# Fitting an antibody to a STAS domain

The binder covers a largely helical surface of a STAS domain-containing protein from Rhodobacterales. Alanines, leucines and a valine offer nonpolar contacts, among serines, positively charged side chains and the C-terminal tail.

Target sequence: MTEPLVLQPKLDLPAAAPLAEALRGRLDGDVVLDGSQVTQIGALCLQVLLSAATSLRSKGHAMSLTNLSDKVVEQLAQMGFSPETLAEGRG

Starting antibody Fv: VH: EVQLVQSGAEVKKPGESLKISCKGSGYIFAFSAVGWVRQMPGKGLEWMGDILPFLEYPTYSEKFKVQVTISADKSISTAYLQWSSLKASDTAMYYCARMFKGEGFSGYEGLDYWGQGTLVTVSS VL: DIVMTQTPLSLSVTPGQPASISCRSSQSLLDSDGDNRLHWYLQKPGQSPQLLIYKASNRYSGVPDRFSGSGSGTDFTLKISRVEAEDVGVYYCSQDLSGIITFGQGTKVEIK

Structure prediction before any mutation:
Amino acid sequence: MTEPLVLQPKLDLPAAAPLAEALRGRLDGDVVLDGSQVTQIGALCLQVLLSAATSLRSKGHAMSLTNLSDKVVEQLAQMGFSPETLAEGRG
Amino acid sequence: EVQLVQSGAEVKKPGESLKISCKGSGYIFAFSAVGWVRQMPGKGLEWMGDILPFLEYPTYSEKFKVQVTISADKSISTAYLQWSSLKASDTAMYYCARMFKGEGFSGYEGLDYWGQGTLVTVSS
Amino acid sequence: DIVMTQTPLSLSVTPGQPASISCRSSQSLLDSDGDNRLHWYLQKPGQSPQLLIYKASNRYSGVPDRFSGSGSGTDFTLKISRVEAEDVGVYYCSQDLSGIITFGQGTKVEIK
């Protein structure tokens, strides 16, 4: 089982580079993201996740985004995504 | 308009190093993967590898993975292809190309914008 | 690696007549989403390649409707309903299943 990457609470503009760095070591296999602490997702971090998911999907690997609060799921919906479509790289 | 502009032609000797560049514009460079494709004189196309610039993690063809380094500098919207020691057999045209992703689709769907090519000639 | 085999390797066509190019892969190109990961490019003389068809049958933006792609699994076809002088060049199929890209050998299309 792949060890989950626990996402930071604020996935805002300054968080994009640390998020990319954390993902970089995991691109050779399936990625499990634990969203239990997330309180917001900004546009740049959304693009980082979407781009990573697209790359993983193209290589035959899966991304999953788990444990998001209902509030954050609603934020994603307002930006045109569900946790599932984001994790599949559908954007 | 989306453009990929490559560095100019190179004439080198065997054993020399080389780094060629591909600068993208008209789109968000950091979040679209860039591939490198070789075309030897009179031959077909060979994919060498690609990179997603924001993640700085390249994928290589097995044939090329020990022969070249693929990198990117997202701050200047530029991808690179690099040799530490050129061989005469590296004489070829080298293209960069953007990996296309259609709206609402997962994964990449081909190479939709191509640079003009960089001719590399390696001879004694 | 998935081997892509094109036939014919060379084709001479009278202007206005149809042309057909076959591409066969050594294994199925159907991905887990149900898409065939097969793409077609044209490289005109002295130019960079250009994308014509993606995922077997989808015309890329700006590509004339005389170009069409079909096929599934291991057998794919590119058709040009009426060849024009500007269609001269080398046509390549490619696959990108699992993120490793390979190309067919190319089909040179000329006007006779």

The prefixes H: and L: mark the binder's heavy and light chains, and unprefixed residues belong to the target. Numbering is sequential along each chain. Each variant is built from and compared with the reference, the best design so far. All structures and outcomes here are computed, not measured, so real binding may differ.

## H:Y108F

Problem: H:Tyr108 in CDR-H3 rests against Thr54 and Ser58, and its backbone hydrogen-bonds to Ser58. Would weaker binding be expected with phenylalanine?

Solution: Yes, much weaker binding is predicted, and the variant cannot be placed reliably on the target. Only the hydroxyl is removed, and the reference's contacts do not explain its importance.

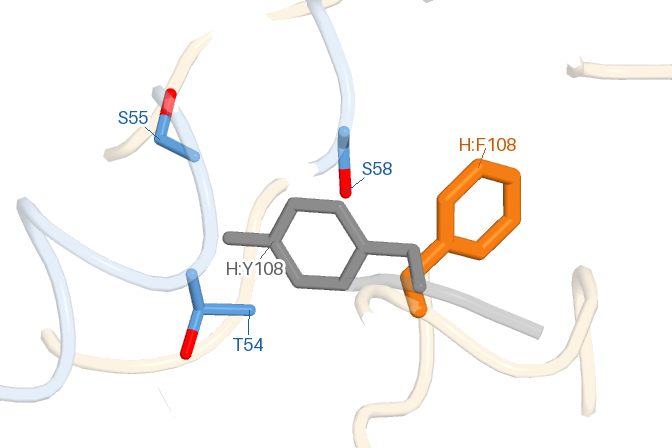
H:Y108F overlaid on the reference pose, with the old side chain gray, the new one orange, and target residues Thr54, Ser55 and Ser58 blue. Dashes in these pictures mark polar contacts in a single prediction; the discussion ignores those that don't recur across predictions.

## L:S98N

Problem: L:Ser98 in CDR-L3 only grazes Ser58, Lys59 and Gly60. In short, what is the expected effect of asparagine?

Solution: It is expected to enhance binding, and this variant becomes the reference. Asparagine makes the same faint contacts, which leaves the gain unexplained.

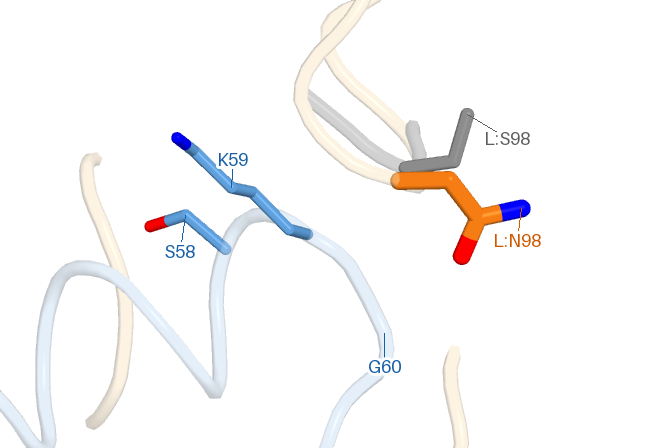
L:S98N beside Ser58, Lys59 and Gly60.

## H:G104Y/S106G

Problem: In CDR-H3, the H:Gly104 backbone hydrogen-bonds to Arg90, while H:Ser106 lies against Arg57 and Arg90. Do tyrosine at 104 and glycine at 106 leave predicted affinity intact?

Solution: No, predicted affinity drops sharply, and no dependable pose emerges. Removing one glycine and adding another may reshape the loop, though neither mutation can be blamed alone.

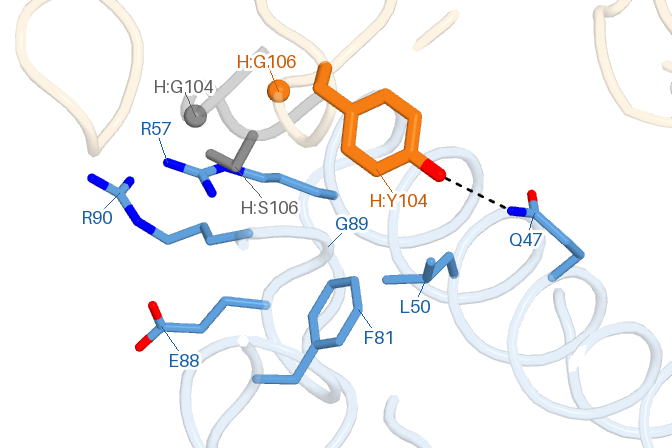
H:G104Y/S106G with Arg57, Glu88, Gly89 and Arg90.

## H:E56M/E103L

Problem: H:Glu56 in CDR-H2 forms a salt bridge with Arg24, and H:Glu103 in CDR-H3 brushes Gly91. Do methionine and leucine, respectively, strengthen modelled binding?

Solution: No, modelled binding gets weaker. H:Met56 touches Arg24 without pairing charges, and H:Leu103 still only brushes Gly91. H:Gly104 gains a backbone hydrogen bond with Gly91, while H:Ser106 loses its packing against Arg90. The missing salt bridge is a plausible cause, but it is not isolated here.

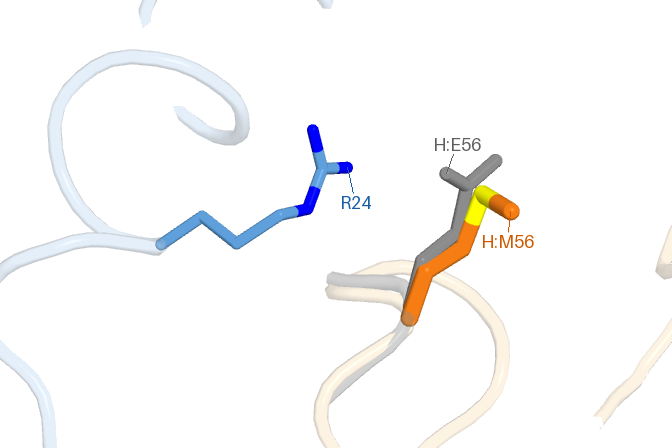
H:E56M next to Arg24.

## H:L55Q/S106K

Problem: H:Leu55 in CDR-H2 nestles among Ala20, Leu27 and Ala52, its backbone hydrogen-bonded to Arg24, and H:Ser106 meets Arg57 and Arg90. With glutamine at 55 and lysine at 106, is the variant expected to keep, gain or lose binding?

Solution: It is expected to lose a great deal, and its placement is uncertain. A polar amide in a nonpolar patch could be responsible, as could a positive charge beside arginines.

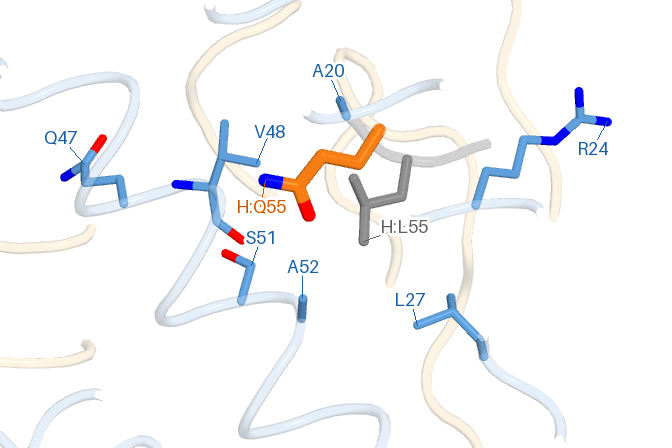
H:L55Q among Ala20, Arg24, Leu27 and Ala52.

## H:F54W

Problem: H:Phe54 in CDR-H2 covers Ala16, Ala20 and Val48. Would the tryptophan variant be expected to bind less well than the reference?

Solution: Yes, far weaker binding is predicted. Tryptophan covers the same residues, but packing is lost between H:Thr59 and Lys59 and between H:Tyr108 and Ser58. The larger ring may shift how the whole binder sits.

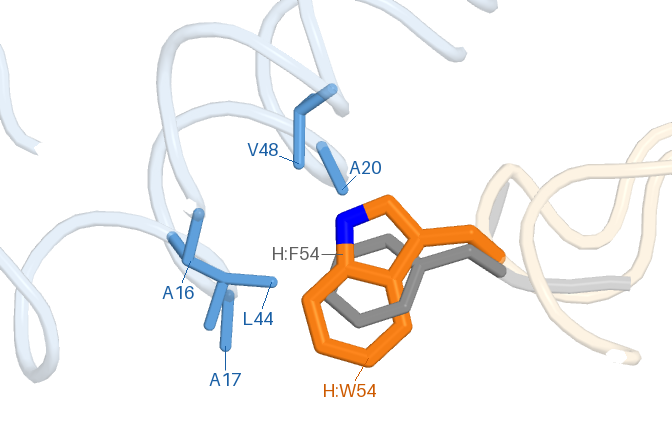
H:F54W against Ala16, Ala20 and Val48.

## H:K101N

Problem: H:Lys101 in CDR-H3 lies along Thr54 and hydrogen-bonds to the backbone of Gly89 and Gly91. Briefly, what should asparagine do to binding?

Solution: It is expected to diminish binding greatly, with no trustworthy pose. Asparagine is neutral and probably too short to reach the tail's backbone as lysine does.

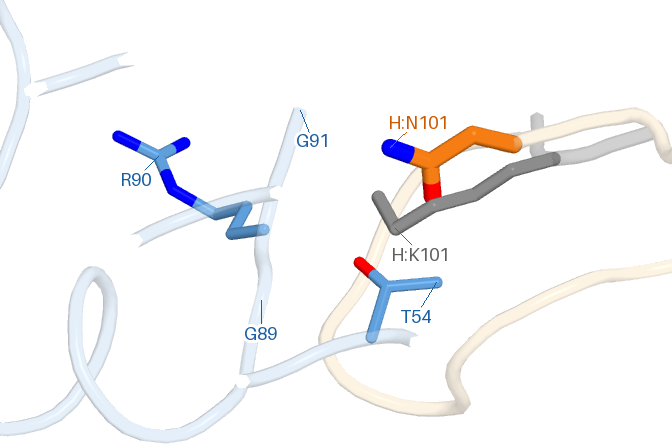
H:K101N with Thr54, Gly89, Arg90 and Gly91.

## H:Y57F

Problem: H:Tyr57 in CDR-H2 leans on Leu27 and Asp28 and hydrogen-bonds to the latter. Does phenylalanine leave computed affinity intact?

Solution: Yes, computed affinity is about the same, and the reference keeps its tyrosine. The ring holds its contacts without the Asp28 hydrogen bond, while H:Gly104 gains a backbone bond with Gly91. This hydroxyl appears dispensable.

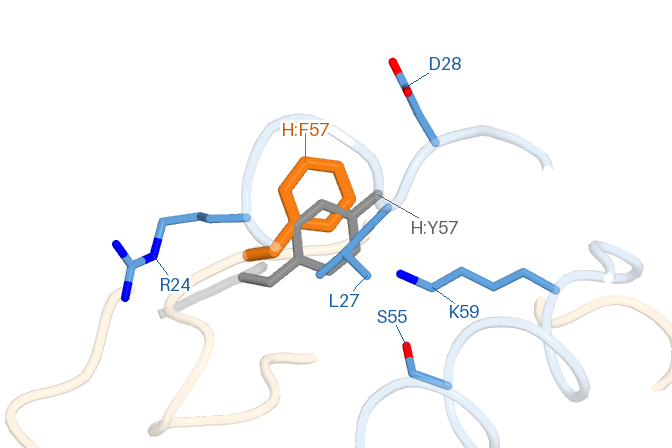
H:Y57F beside Leu27 and Asp28.

## H:E56Y/G107Y

Problem: H:Glu56 pairs with Arg24, while H:Gly107 in CDR-H3 skims Thr54, Arg57 and Ser58. Does tyrosine at both positions strengthen predicted binding?

Solution: No, predicted binding gets much weaker, and the complex is poorly defined. Losing the acid that pairs with Arg24, crowding at H:107, or both could account for this.

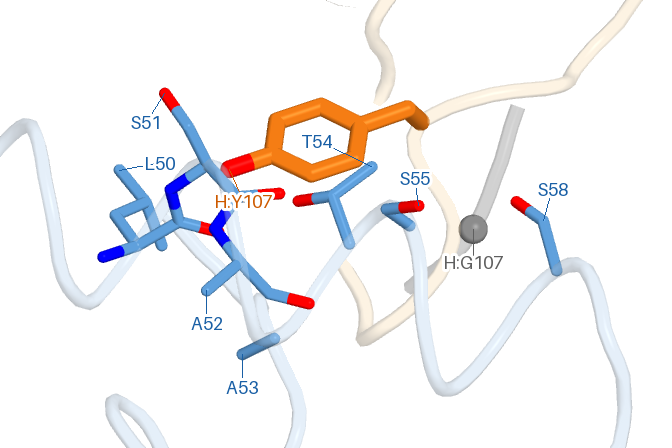
H:G107Y overlaid on the reference pose near Ser51, Thr54 and Ser58.

## H:Y57M/G107E

Problem: H:Tyr57 contacts Leu27 and Asp28, and H:Gly107 hardly reaches Thr54, Arg57 and Ser58. With methionine at 57 and glutamate at 107, is binding likely to be kept, gained or lost?

Solution: A large loss is predicted, without a reliable pose to inspect. Methionine may replace the flat ring poorly, or glutamate may be hard to bury, but the effects cannot be separated.

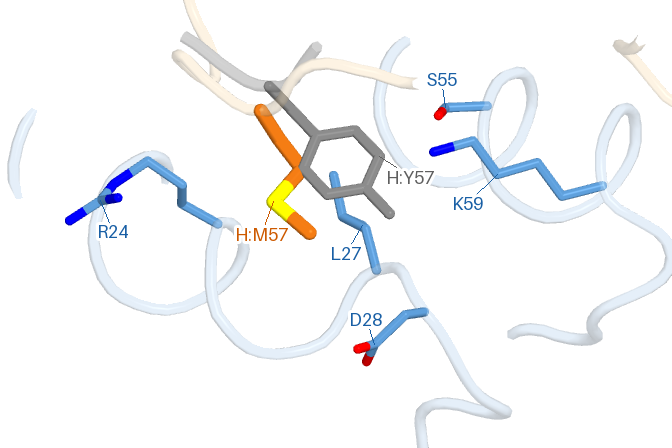
H:Y57M with Leu27, Asp28, Ser55 and Lys59.

## H:K101L

Problem: H:Lys101 touches Thr54 and bonds to the tail's backbone. Would poorer binding be expected with leucine?

Solution: Yes, much poorer binding is expected, and no convincing pose results. Leucine offers a nonpolar side chain but no hydrogen-bonding tip. Together with asparagine, this suggests that the position needs lysine's long reach and charged end.

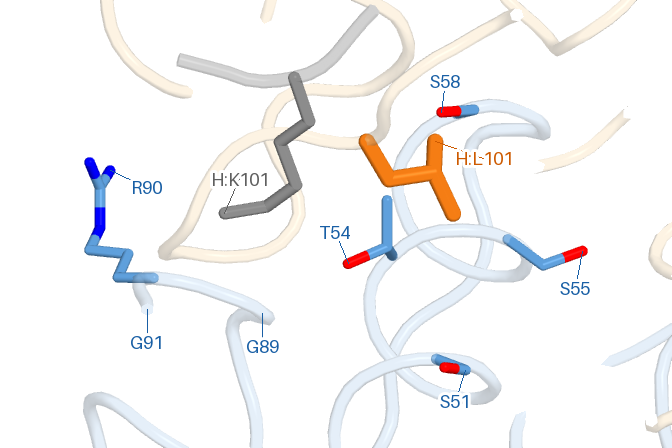
H:K101L overlaid on the reference pose near Thr54, Gly89 and Gly91.

## H:E56D

Problem: H:Glu56 forms its salt bridge with Arg24. What, is the expected effect of aspartate?

Solution: It is expected to diminish binding severely, leaving the pose uncertain. The charge is unchanged, so the shorter reach probably matters. That would fit the milder loss in the variant carrying methionine, which still reaches Arg24.

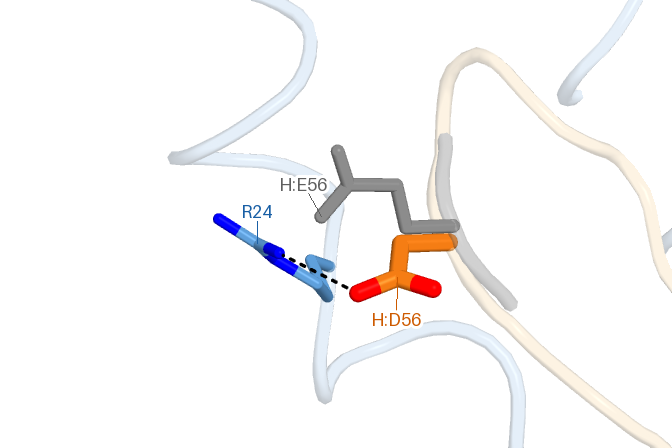
H:E56D next to Arg24.

## H:P58I

Problem: H:Pro58 in CDR-H2 has no lasting contact with the target. Does isoleucine leave predicted affinity unchanged?

Solution: No, predicted affinity actually increases, making this the reference. Isoleucine also stays clear of the target, but H:Asp50 gains a salt bridge with Lys59, the H:Phe54 backbone bonds to Arg24, and H:Phe31 meets Ser51. H:Tyr57 lets go of Asp28, and H:Tyr108 stops packing against Ser58. Replacing the rigid proline may let the loop settle differently.

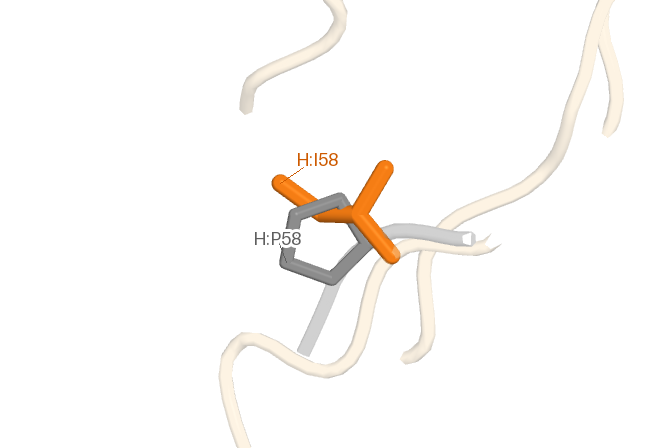
H:P58I, with no target residue near enough to draw.

## L:D33S

Problem: L:Asp33 in CDR-L1 forms salt bridges with Arg57 and Arg90. Does serine strengthen modelled binding?

Solution: No, modelled binding gets far weaker. Serine manages only a hydrogen bond to Arg57. H:Phe105 gains contact with Arg90 and L:Gly99 with Lys59, but H:Lys101 loses its bond to Gly89, and H:Gly104 and H:Ser106 lose their hold on Arg90. The negative charge likely helps position the tail against CDR-H3.

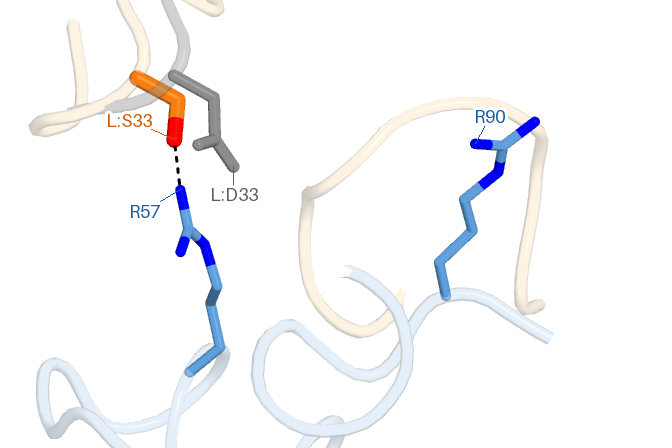
L:D33S with Arg57 and Arg90.

## H:G107V

Problem: H:Gly107 makes only glancing contact with Thr54, Arg57 and Ser58. Is a valine variant expected to keep, gain or lose binding?

Solution: It is expected to gain binding and becomes the reference. Valine presses against Arg57 and Ser58. H:Tyr108 regains its Ser58 packing and hydrogen-bonds to Ser55, while H:Lys101 bonds to the Gly91 backbone. A compact nonpolar group seems to fill a gap that may not suit tyrosine or glutamate, although neither was tried alone.

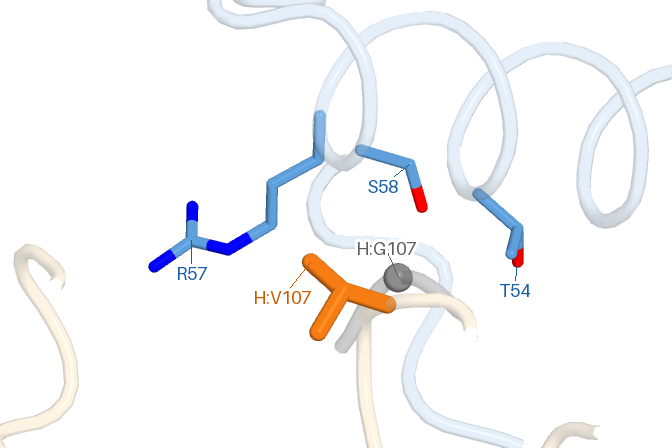
H:G107V beside Thr54, Arg57 and Ser58.

## H:I28S/E109Y

Problem: Neither H:Ile28 in CDR-H1 nor H:Glu109 in CDR-H3 touches the target consistently. Would weaker binding be expected with serine and tyrosine, respectively?

Solution: No, better binding is predicted, and both mutations are kept. Neither new residue makes a steady contact. H:Leu55 loses its packing against Ala20, and the hydrogen bonds just gained to Ser55 and Gly91 disappear, so the contacts do not explain the improvement.

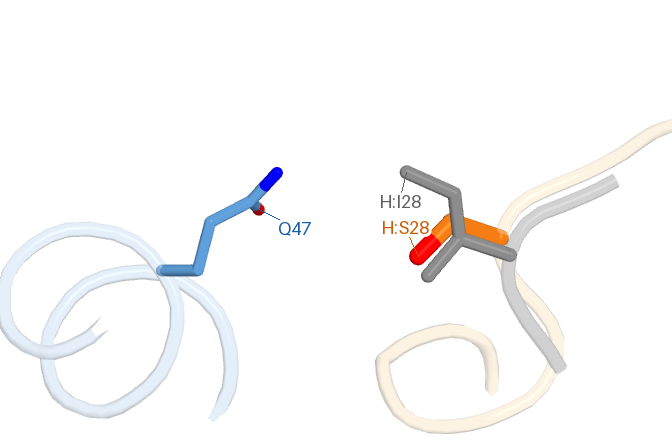
H:I28S with Gln47.

## What the target wants

The best design combines L:S98N with H:I28S/P58I/G107V/E109Y. It has a confidently modelled interface and is predicted to bind far better than the start.

Final sequence: VH: EVQLVQSGAEVKKPGESLKISCKGSGYSFAFSAVGWVRQMPGKGLEWMGDILPFLEYITYSEKFKVQVTISADKSISTAYLQWSSLKASDTAMYYCARMFKGEGFSVYYGLDYWGQGTLVTVSS VL: DIVMTQTPLSLSVTPGQPASISCRSSQSLLDSDGDNRLHWYLQKPGQSPQLLIYKASNRYSGVPDRFSGSGSGTDFTLKISRVEAEDVGVYYCSQDLNGIITFGQGTKVEIK

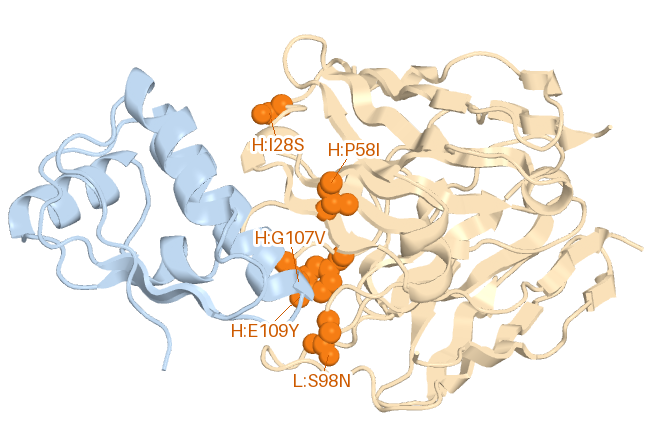
The final complex, with the target pale blue, the binder pale orange and the mutated side chains as orange spheres.

The predictions favor nonpolar side chains over the helices: H:Phe31 on Leu44 and Val48, H:Phe54 on Ala16, Ala20 and Val48, and H:Leu55 on Leu23, Leu27 and Ala52. Near Ser58 they favor compact valine at H:107 and tyrosine at H:108, whereas H:57 accepts tyrosine or phenylalanine.

They also favor acids facing the target's positive charges, with H:Glu56 at Arg24, H:Asp50 at Lys59 and L:Asp33 at Arg57, plus the long H:Lys101 reaching the tail's backbone. Residues with little direct contact, such as H:Ile58 and L:Asn98, can help too.

The predictions argue against enlarging H:Phe54, shortening H:Glu56 or H:Lys101, neutralizing L:Asp33, or removing the H:Tyr108 hydroxyl. On this surface, even a conservative mutation can carry a large predicted cost.